# Fitting a minibinder to the helical face of a CHAT domain

How does a small protein cover an oily patch that is bordered by charge? On this bacterial CHAT domain-containing protein, phenylalanine, leucine and methionine side chains lie beside lysines and arginines. A binder has to shield the nonpolar surface from water while leaving the charged groups with suitable partners.

Target sequence: MFFNGHGSPEVINGHNNEPLISMDKDEYLLKSKIVYSRTCESARALGVKCVERGTKTFIGYINPFVFFYSKTCVLHPLSDDICKQFLQPTNFIPIKLLKGHTSKEACDYSKFIMRKNFFSMLSSASTVGERAVASFLLGNIMNQVLIGDEKSKF

Starting minibinder, 94 residues: DAKDILKKIVKILREQRKKRRKKKKDDDDDDDDDDEDEFLEELSYYGENPQNFHKLLEFFEKERHYFSPSAREELLSLLEELLDMYLKQLDRER

The predicted pose of the binder on its target:
């Protein structure tokens, strides 16, 4: 189960900030599932409650998840080099799970790619734009968490 | 061992600041430099918190144009080792 959008410590939101999964209401919908939530903060409270109530694994972020894009790449964010450096590592979580890796392996690989991109943004070959945003990628690295069963897989 | 890596980082940063002061053309007073020296001193004693990595990064980016190429490479390698240790520590605590 993969969520992408807005969130808070207690809620995963969908289109127009409509609540999709709310703490103390909807955790039962995620029972026995492996969940990846690319939303702000939802691993801080909601993810913990989900696992307590039977979710197998919840992967998400305990603080805001941040990314950047250029105006010329709004429709094609993965063709934007900075946007790609922020978002492509998160795509490896569902990809690794679909390829039969454990939830821990998927998270570790995603963090490995984020770290690789982070230190590339600090290198002597980096652009001013990359250096200006590198600290936000560090934030995403430090805030990605796995709650529940690390050995879970599809 | 994160403490040992942090001490190496601080030592290099202090050496690079010393070289910067010798090369400085302006007589601009060092009010900001005094605050940063105090930060480096505090960091060497209290830098066990993973959140201090953001402060190290901020300082590195502020000063990077004054670093020699070899110092910059050594600092980035040490920062990478330090981040790996902090991430492992965070994983154990969660």
């Amino acid at each position: 189960m993969f969520f992408n959008g807005h969130g808070s410590p207690e809620v995963i939101n969908g289109h127009n900030n409509e609540p999709l999964i709310s703490m103390d209401k909807d955790e039962y919908l995620l029972k026995s599932k492996i969940v990846y939530s690319r939303t702000c903060e939802s691993a801080r409270a909601l993810g913990v409650k989900c696992v307590e109530r039977g979710t197998k694994t919840f992967i998400g972020y305990i603080n805001p998840f941040v990314f950047f894009y250029s105006k010329t790449c709004v429709l094609h964010p993965l063709s934007d080099d900075i946007c790609k450096q922020f978002l492509q590592p998160t795509n490896f979580i569902p990809i690794k799970l679909l390829k039969g890796h454990t939830s821990k392996e998927a998270c570790d690989y995603s963090k490995f790619i984020m770290r690789k991109n982070f230190f590339s943004m600090l290198s002597s070959a980096s652009t001013v734009g990359e250096r200006a945003v590198a600290s936000f990628l560090l934030g995403n690295i430090m805030n990605q968490v796995l709650i529940g069963d690390e050995k879970s897989k599809f | 061992d994160a403490k040992d890596i942090l001490k190496k980082i601080v030592k290099i940063l202090r050496e690079q600041r010393k070289k910067r002061r010798k090369k400085k053309k302006d007589d601009d007073d060092d009010d900001d430099d005094d605050d940063e020296d105090e930060f480096l001193e505090e960091l060497s004693y209290y830098g066990e918190n993973p959140q201090n990595f953001h402060k190290l990064l901020e300082f590195f980016e502020k000063e990077r144009h004054y670093f020699s190429p070899s110092a910059r490479e050594e600092l980035l390698s040490l920062l990478e080792e330090l981040l790996d240790m902090y991430l492992k520590q965070l994983d154990r605590e969660r």

The binder meets the target mainly through its helices 3 and 4. All structures and binding effects described here come from computation, with no measurement behind them. Each round makes one edit to the best design so far, and the edit is carried forward only if it improves on that design.

## Helix 3 and the helix 4 contact with M142

Round 1: What does H65P do in binder helix 3?

Prediction: The edited design outperforms the start in silico, and H65P is carried forward. Neither histidine nor proline keeps a steady contact with the target, and binder E61 stops packing against target L122. Proline restricts the backbone and may alter the local helix shape, but the contacts do not explain the gain.

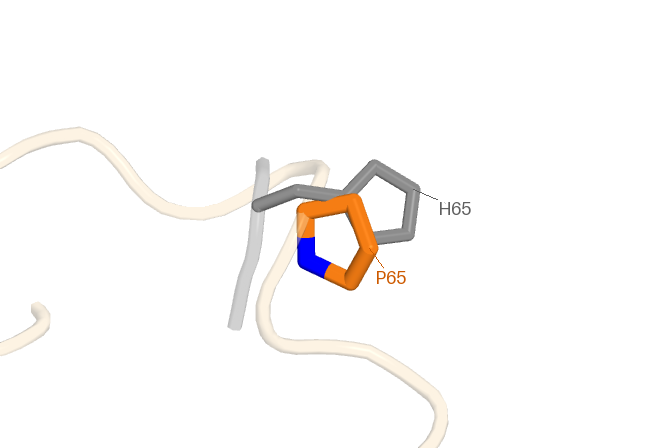
H65P, with no target residue close enough to draw; close-ups show the old side chain in gray, the new one in orange and target residues in blue. Throughout, dashed lines are the polar contacts of just the one model drawn; a bond that most other predictions lack is treated as absent in the text.

Round 2: How does the binder respond to L87E in helix 4?

Prediction: Predicted affinity decreases sharply. The leucine rests against target R115, I141 and M142, whereas the glutamate variant cannot be placed reliably on the target. Although an arginine is nearby, burying a carboxylate beside isoleucine and methionine probably costs more than charge pairing could repay.

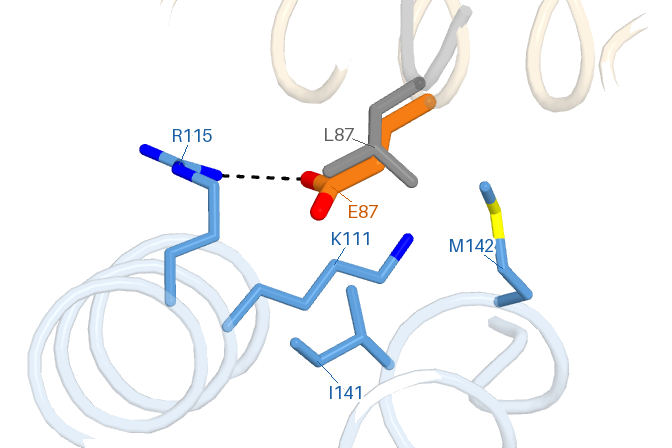
L87E beside target K111, R115, I141 and M142.

Round 3: What about L87F at the same position?

Prediction: This edit is predicted to destabilize the complex severely. Again, no dependable binding arrangement emerges to replace leucine's fit against target R115, I141 and M142. Phenylalanine is nonpolar but larger and flatter, which suggests that shape matters here as well as oiliness.

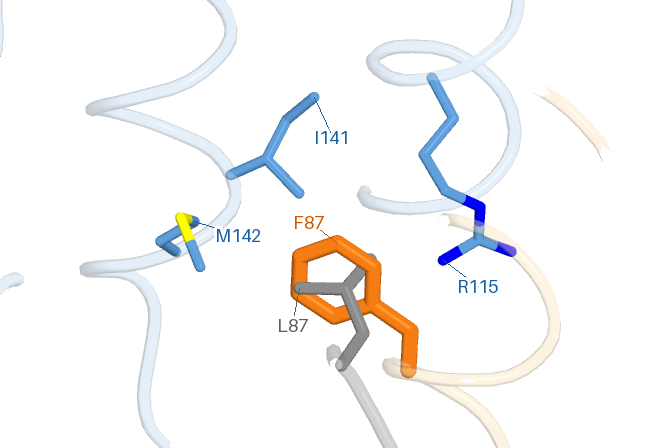
L87F with target R115, I141 and M142.

## Along the target's L138, L122 and F119

Round 4: What follows from H54R in helix 3?

Prediction: The design underperforms by a wide margin in silico. Histidine packs against target L138 and M142, while arginine only grazes these residues, S135 and G139. Binder L90 also loses its contact with target M142. A long, charged side chain seems unable to settle where the compact ring sits.

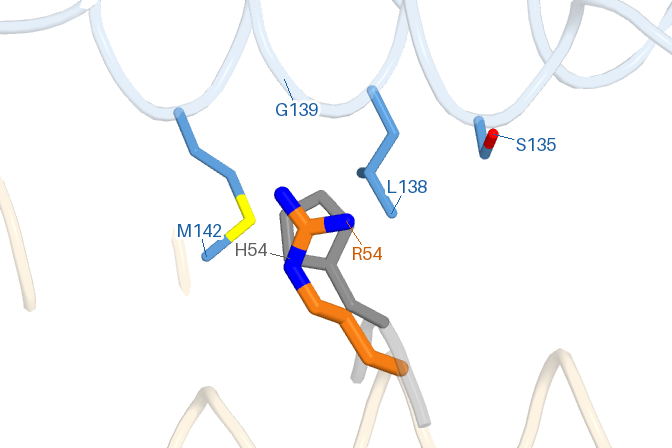
H54R near target S135, L138, G139 and M142.

Round 5: How does L76I fare in helix 4?

Prediction: The edit is predicted to weaken binding. Leucine's packing against target L122 gives way to faint contact with F119, L122 and S123, and binder H54 and L90 both lose hold of target M142. Isoleucine has the same atoms but branches closer to the backbone, which may spoil the fit and shift the helix.

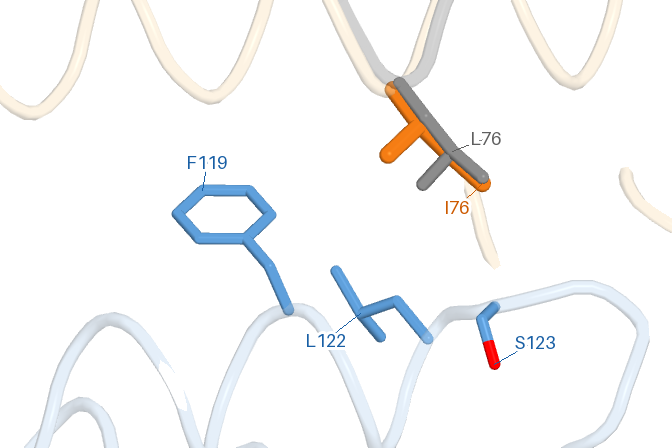
L76I with target F119, L122 and S123.

Round 6: What is the effect of E80Q, a turn farther along helix 4?

Prediction: Predicted affinity decreases. The edit swaps a charged carboxylate for a neutral amide of similar size, and both side chains lie against target F119. The unchanged contact offers no explanation for the decline.

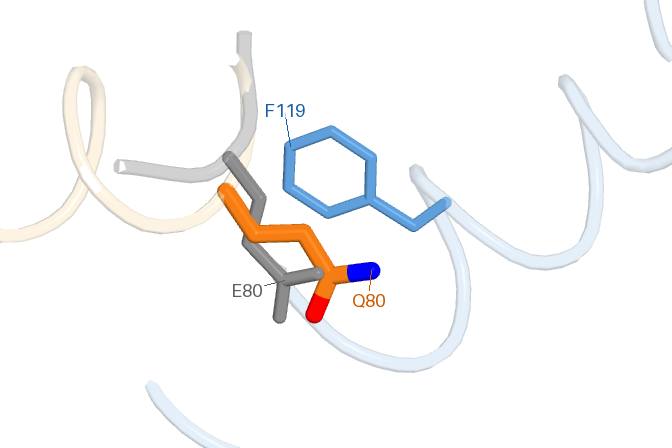
E80Q next to target F119.

Round 7: What happens with H54L, back in helix 3?

Prediction: Binding is predicted to weaken greatly. Histidine's neighbors, target L138 and M142, are nonpolar, yet with leucine the model finds no convincing way to seat the binder. Since arginine also fares poorly, the position may depend on histidine's particular combination of flatness, size and polarity.

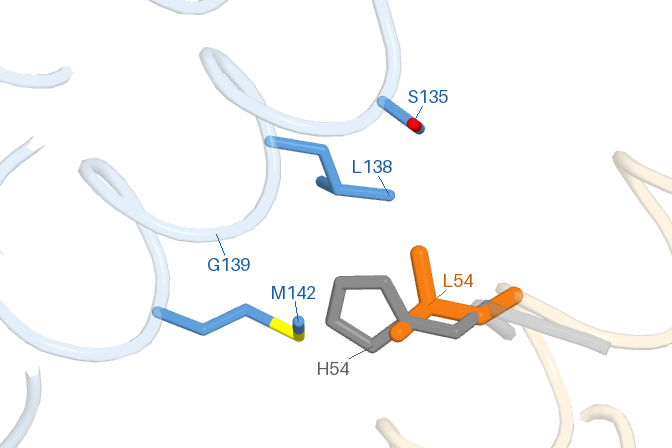
H54L among target S135, L138, G139 and M142.

## Beside the target's R131

Round 8: What does E61Q bring to helix 3?

Prediction: The edit is predicted to stabilize the complex, so E61Q joins H65P in the best design so far. Glutamate only brushes target L122 and R131, but glutamine hydrogen-bonds to the R131 backbone. Binder R64 gains a hydrogen bond to the backbone of target S123, while binder H54 loses contact with target M142. An amide can donate a hydrogen bond to a backbone carbonyl, which a charged carboxylate cannot, and this may account for the gain.

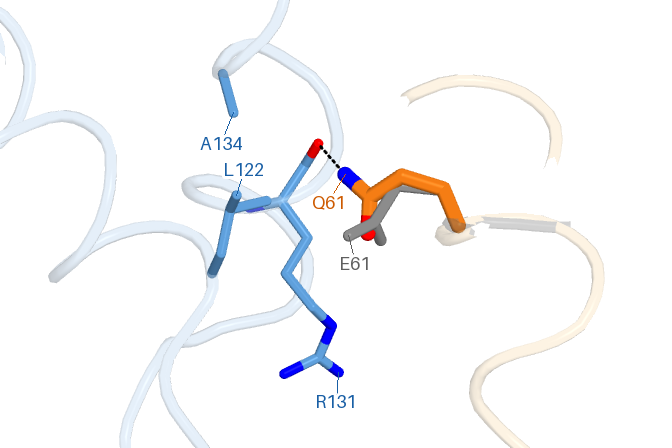
E61Q with target L122, R131 and A134.

Round 9: How does the complex respond to R64L in the same helix?

Prediction: Predicted affinity decreases steeply. The arginine hydrogen-bonds to the backbones of target L122 and S123 and packs against R131, despite their shared positive charge. With leucine, the binder's placement becomes uncertain. Removing the clash of charges evidently does not make up for putting an oily group against this polar edge.

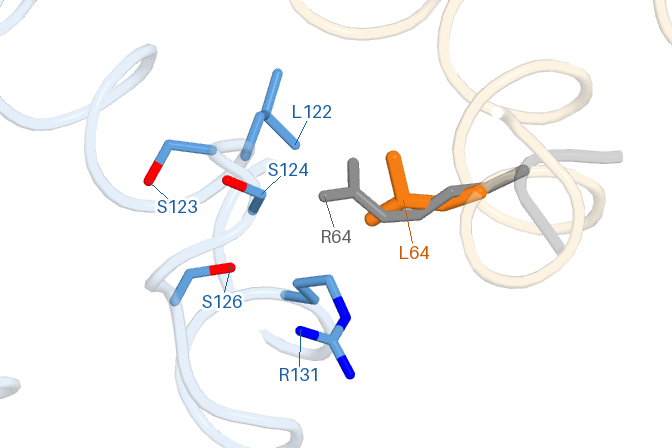
R64L facing target L122, S123, S124, S126 and R131.

## The surface around the target's F118

Round 10: What comes of L83I in helix 4?

Prediction: The variant underperforms heavily in silico. Isoleucine touches the same target residues as leucine: F118, F119 and L138. However, binder F53 loses target F118 and L138, and binder L57 loses target L122. The changed branching seems to disturb the packing of helix 3, and a new salt bridge from binder E80 to target R115 does not compensate.

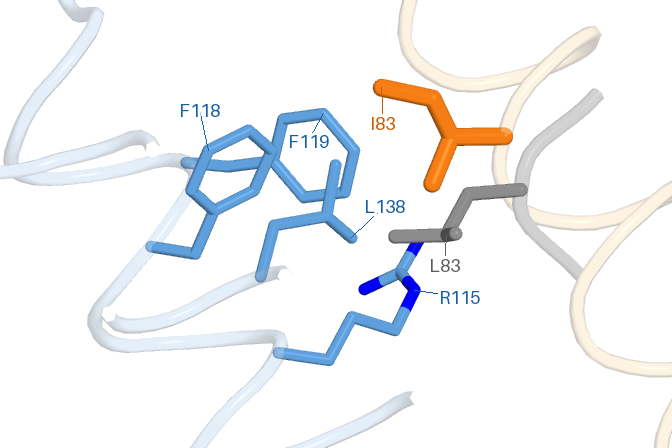
L83I amid target R115, F118, F119 and L138.

Round 11: What does L57K do in helix 3?

Prediction: The complex is predicted to be strongly destabilized. Lysine keeps leucine's contacts with target F118, L122 and S135 and adds a hydrogen bond to S135. Binder Q61, R72 and L79 also gain contacts, with target L122, S124 and F119 respectively. The likely cost is stripping water from a charged amine in largely nonpolar surroundings, so extra contacts need not mean a better design.

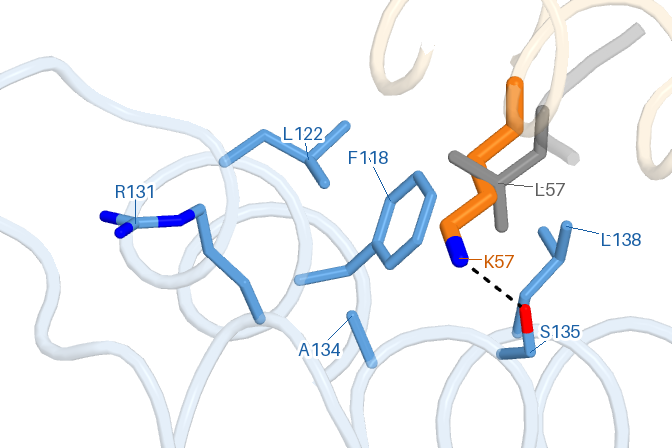
L57K with target F118, L122, R131, A134, S135 and L138.

Round 12: And L57V at that position?

Prediction: Predicted affinity stays about level, so leucine remains. The shorter valine holds target F118 but no longer packs against L122 or S135. Meanwhile, binder Q61 picks up target L122, H54 picks up M142, and L79 picks up F119, perhaps offsetting the loss. This position appears to accept a smaller nonpolar group much more readily than a lysine.

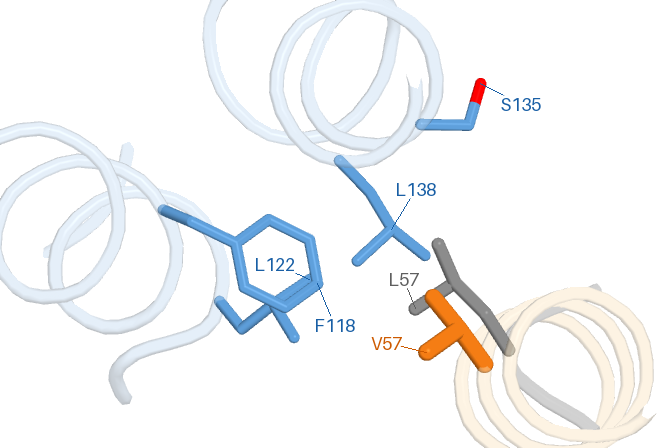
L57V with target F118, L122, S135 and L138.

## The binder's contacts at R131 and V145

Round 13: What is the effect of R64E, a charge reversal in helix 3?

Prediction: The design performs about as well in silico as the best design so far, and arginine stays. Glutamate gives up the backbone hydrogen bonds to target L122 and S123 and has only marginal contact with R131. Binder R72 takes over bonding to the L122 backbone, and binder L79 packs against target F119. Set beside R64L, this suggests that polarity matters more here than the sign of the charge.

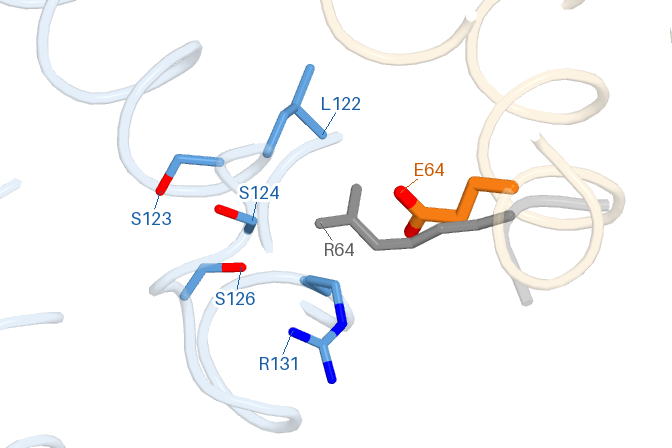
R64E near target L122, S123, S124, S126 and R131.

Round 14: What follows from R94N in the binder's C-terminal loop?

Prediction: The edit is predicted to weaken binding drastically. Arginine hydrogen-bonds to the backbone of target M142 and lies against V145, while asparagine makes no lasting contact. Binder D91 also loses its salt bridge to target K111, although binder L79 gains contact with target F119. Arginine's reach probably helps anchor this end of helix 4.

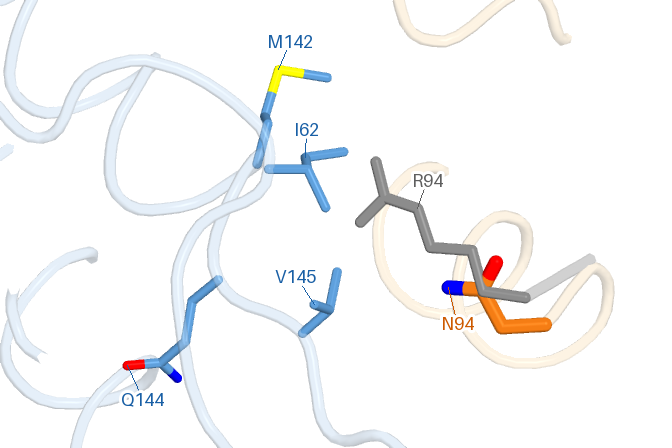
R94N with target I62, M142, Q144 and V145.

## Helix 4 against the target's F119 and R115

Round 15: How does the binder fare with L79I?

Prediction: Predicted affinity decreases substantially. Leucine scarcely reaches target F119 in the best design so far, whereas isoleucine packs against it, and binder F53 gains contact with target M142. These additions do not explain the decline. One possibility is that isoleucine, which favors helices less than leucine, unsettles the binder's own fold.

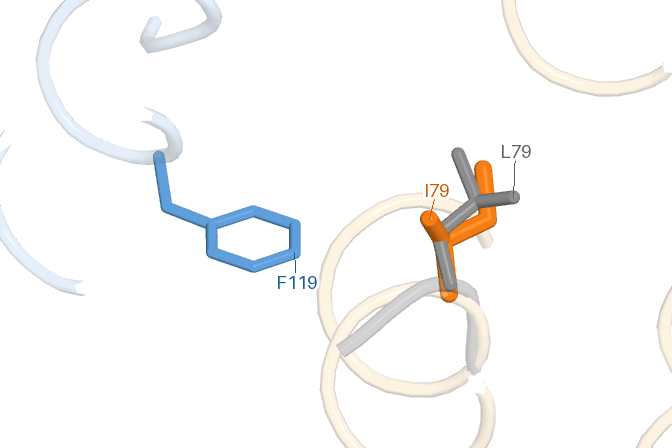
L79I beside target F119.

Round 16: What happens with L87Y?

Prediction: The design underperforms markedly in silico. Leucine's contacts with target R115, I141 and M142 give way to a complex that cannot be modelled with confidence. Tyrosine thus behaves like phenylalanine and glutamate, supporting the inference that this spot needs a nonpolar side chain of leucine's size and shape.

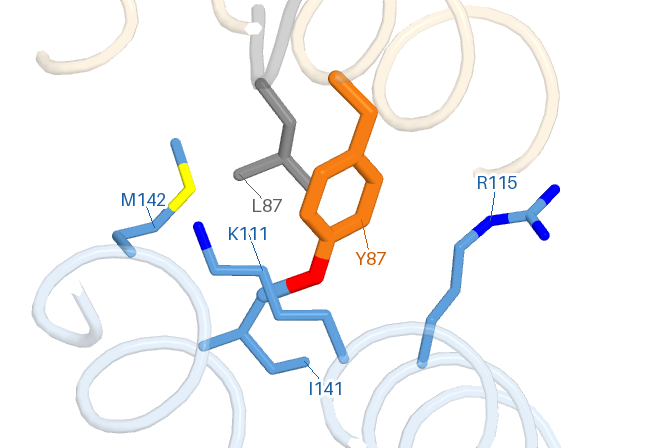
L87Y with target K111, R115, I141 and M142.

Round 17: What does E80A do?

Prediction: Binding is predicted to be essentially unchanged, and glutamate is retained. Alanine still packs against target F119, and binder L79 now does too. Neither negative charge nor length therefore seems essential here, so lost charge alone is unlikely to explain the E80Q result.

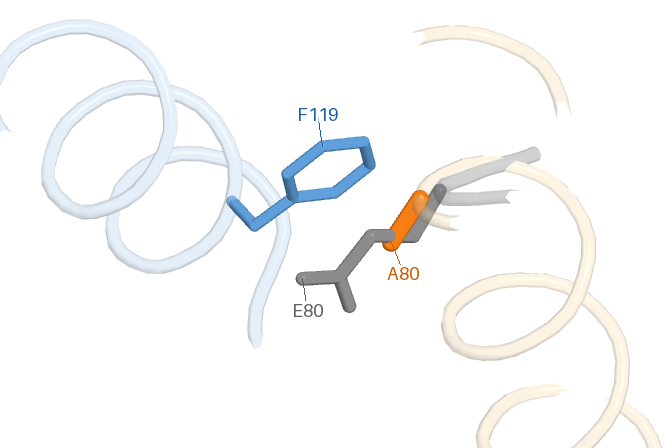
E80A next to target F119.

Round 18: What is the effect of D84E?

Prediction: The predicted stability of the complex hardly moves, so aspartate stays. Aspartate packs against target R115 and forms a salt bridge with it, while the longer glutamate keeps no steady target contact. Binder L83 gains target R115, H54 gains M142, and L79 gains F119. The salt bridge appears dispensable, at least when nearby packing adjusts.

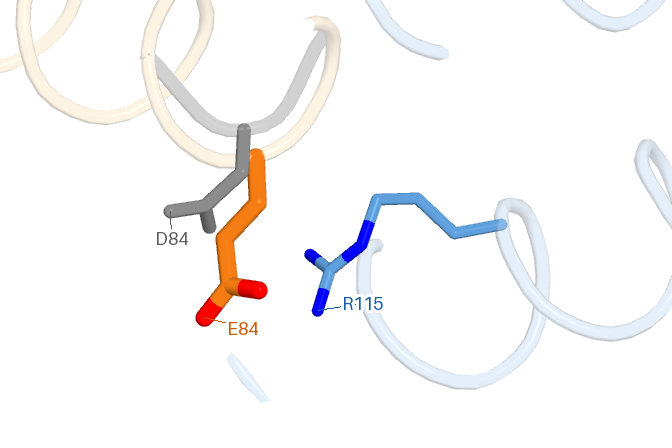
D84E beside target R115.

## The whole interface

The best design overall carries H65P and E61Q, and it far outperforms the starting binder in silico, with a confidently modelled interface.

Final sequence: DAKDILKKIVKILREQRKKRRKKKKDDDDDDDDDDEDEFLEELSYYGENPQNFHKLLEFFQKERPYFSPSAREELLSLLEELLDMYLKQLDRER

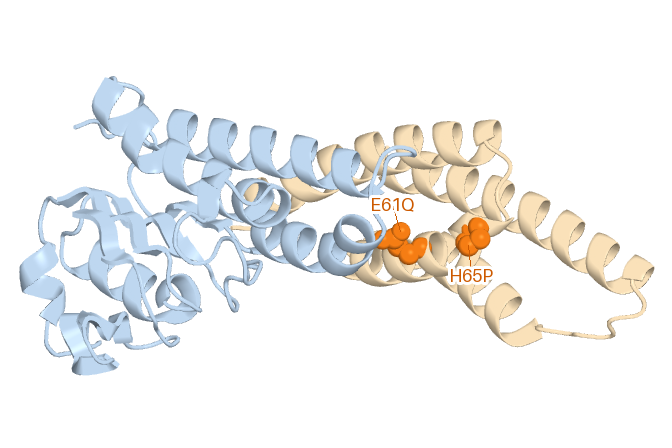
The final complex, with the target in pale blue, the binder in pale orange and the side chains that differ from the start as orange spheres.

What does this target want from a binder?

At the center, the predictions favor closely fitted nonpolar side chains. Binder F53, L57, L76, L83 and L87 cover target F118, F119, L122, L138, I141 and M142. Leucine is preferred to isoleucine at binder positions 76, 79 and 83, and to glutamate or an aromatic ring at 87. Position 57 accepts valine, while position 54 does better with histidine than with arginine or leucine.

Around the edge, the predictions favor polar groups that can reach the target's backbone: binder Q61 to target R131, and binder R94 to target M142. Binder position 64 accepts arginine or glutamate, and proline is favored at 65 without any steady target contact. Binder D91 pairs with target K104 and K111, though it was never edited itself. Position 80 tolerates alanine and position 84 tolerates glutamate.

The predictions argue against putting charge into the nonpolar center, changing the branching of the helix 4 leucines, placing leucine at 64 or glutamine at 80, and shortening the terminal arginine to asparagine.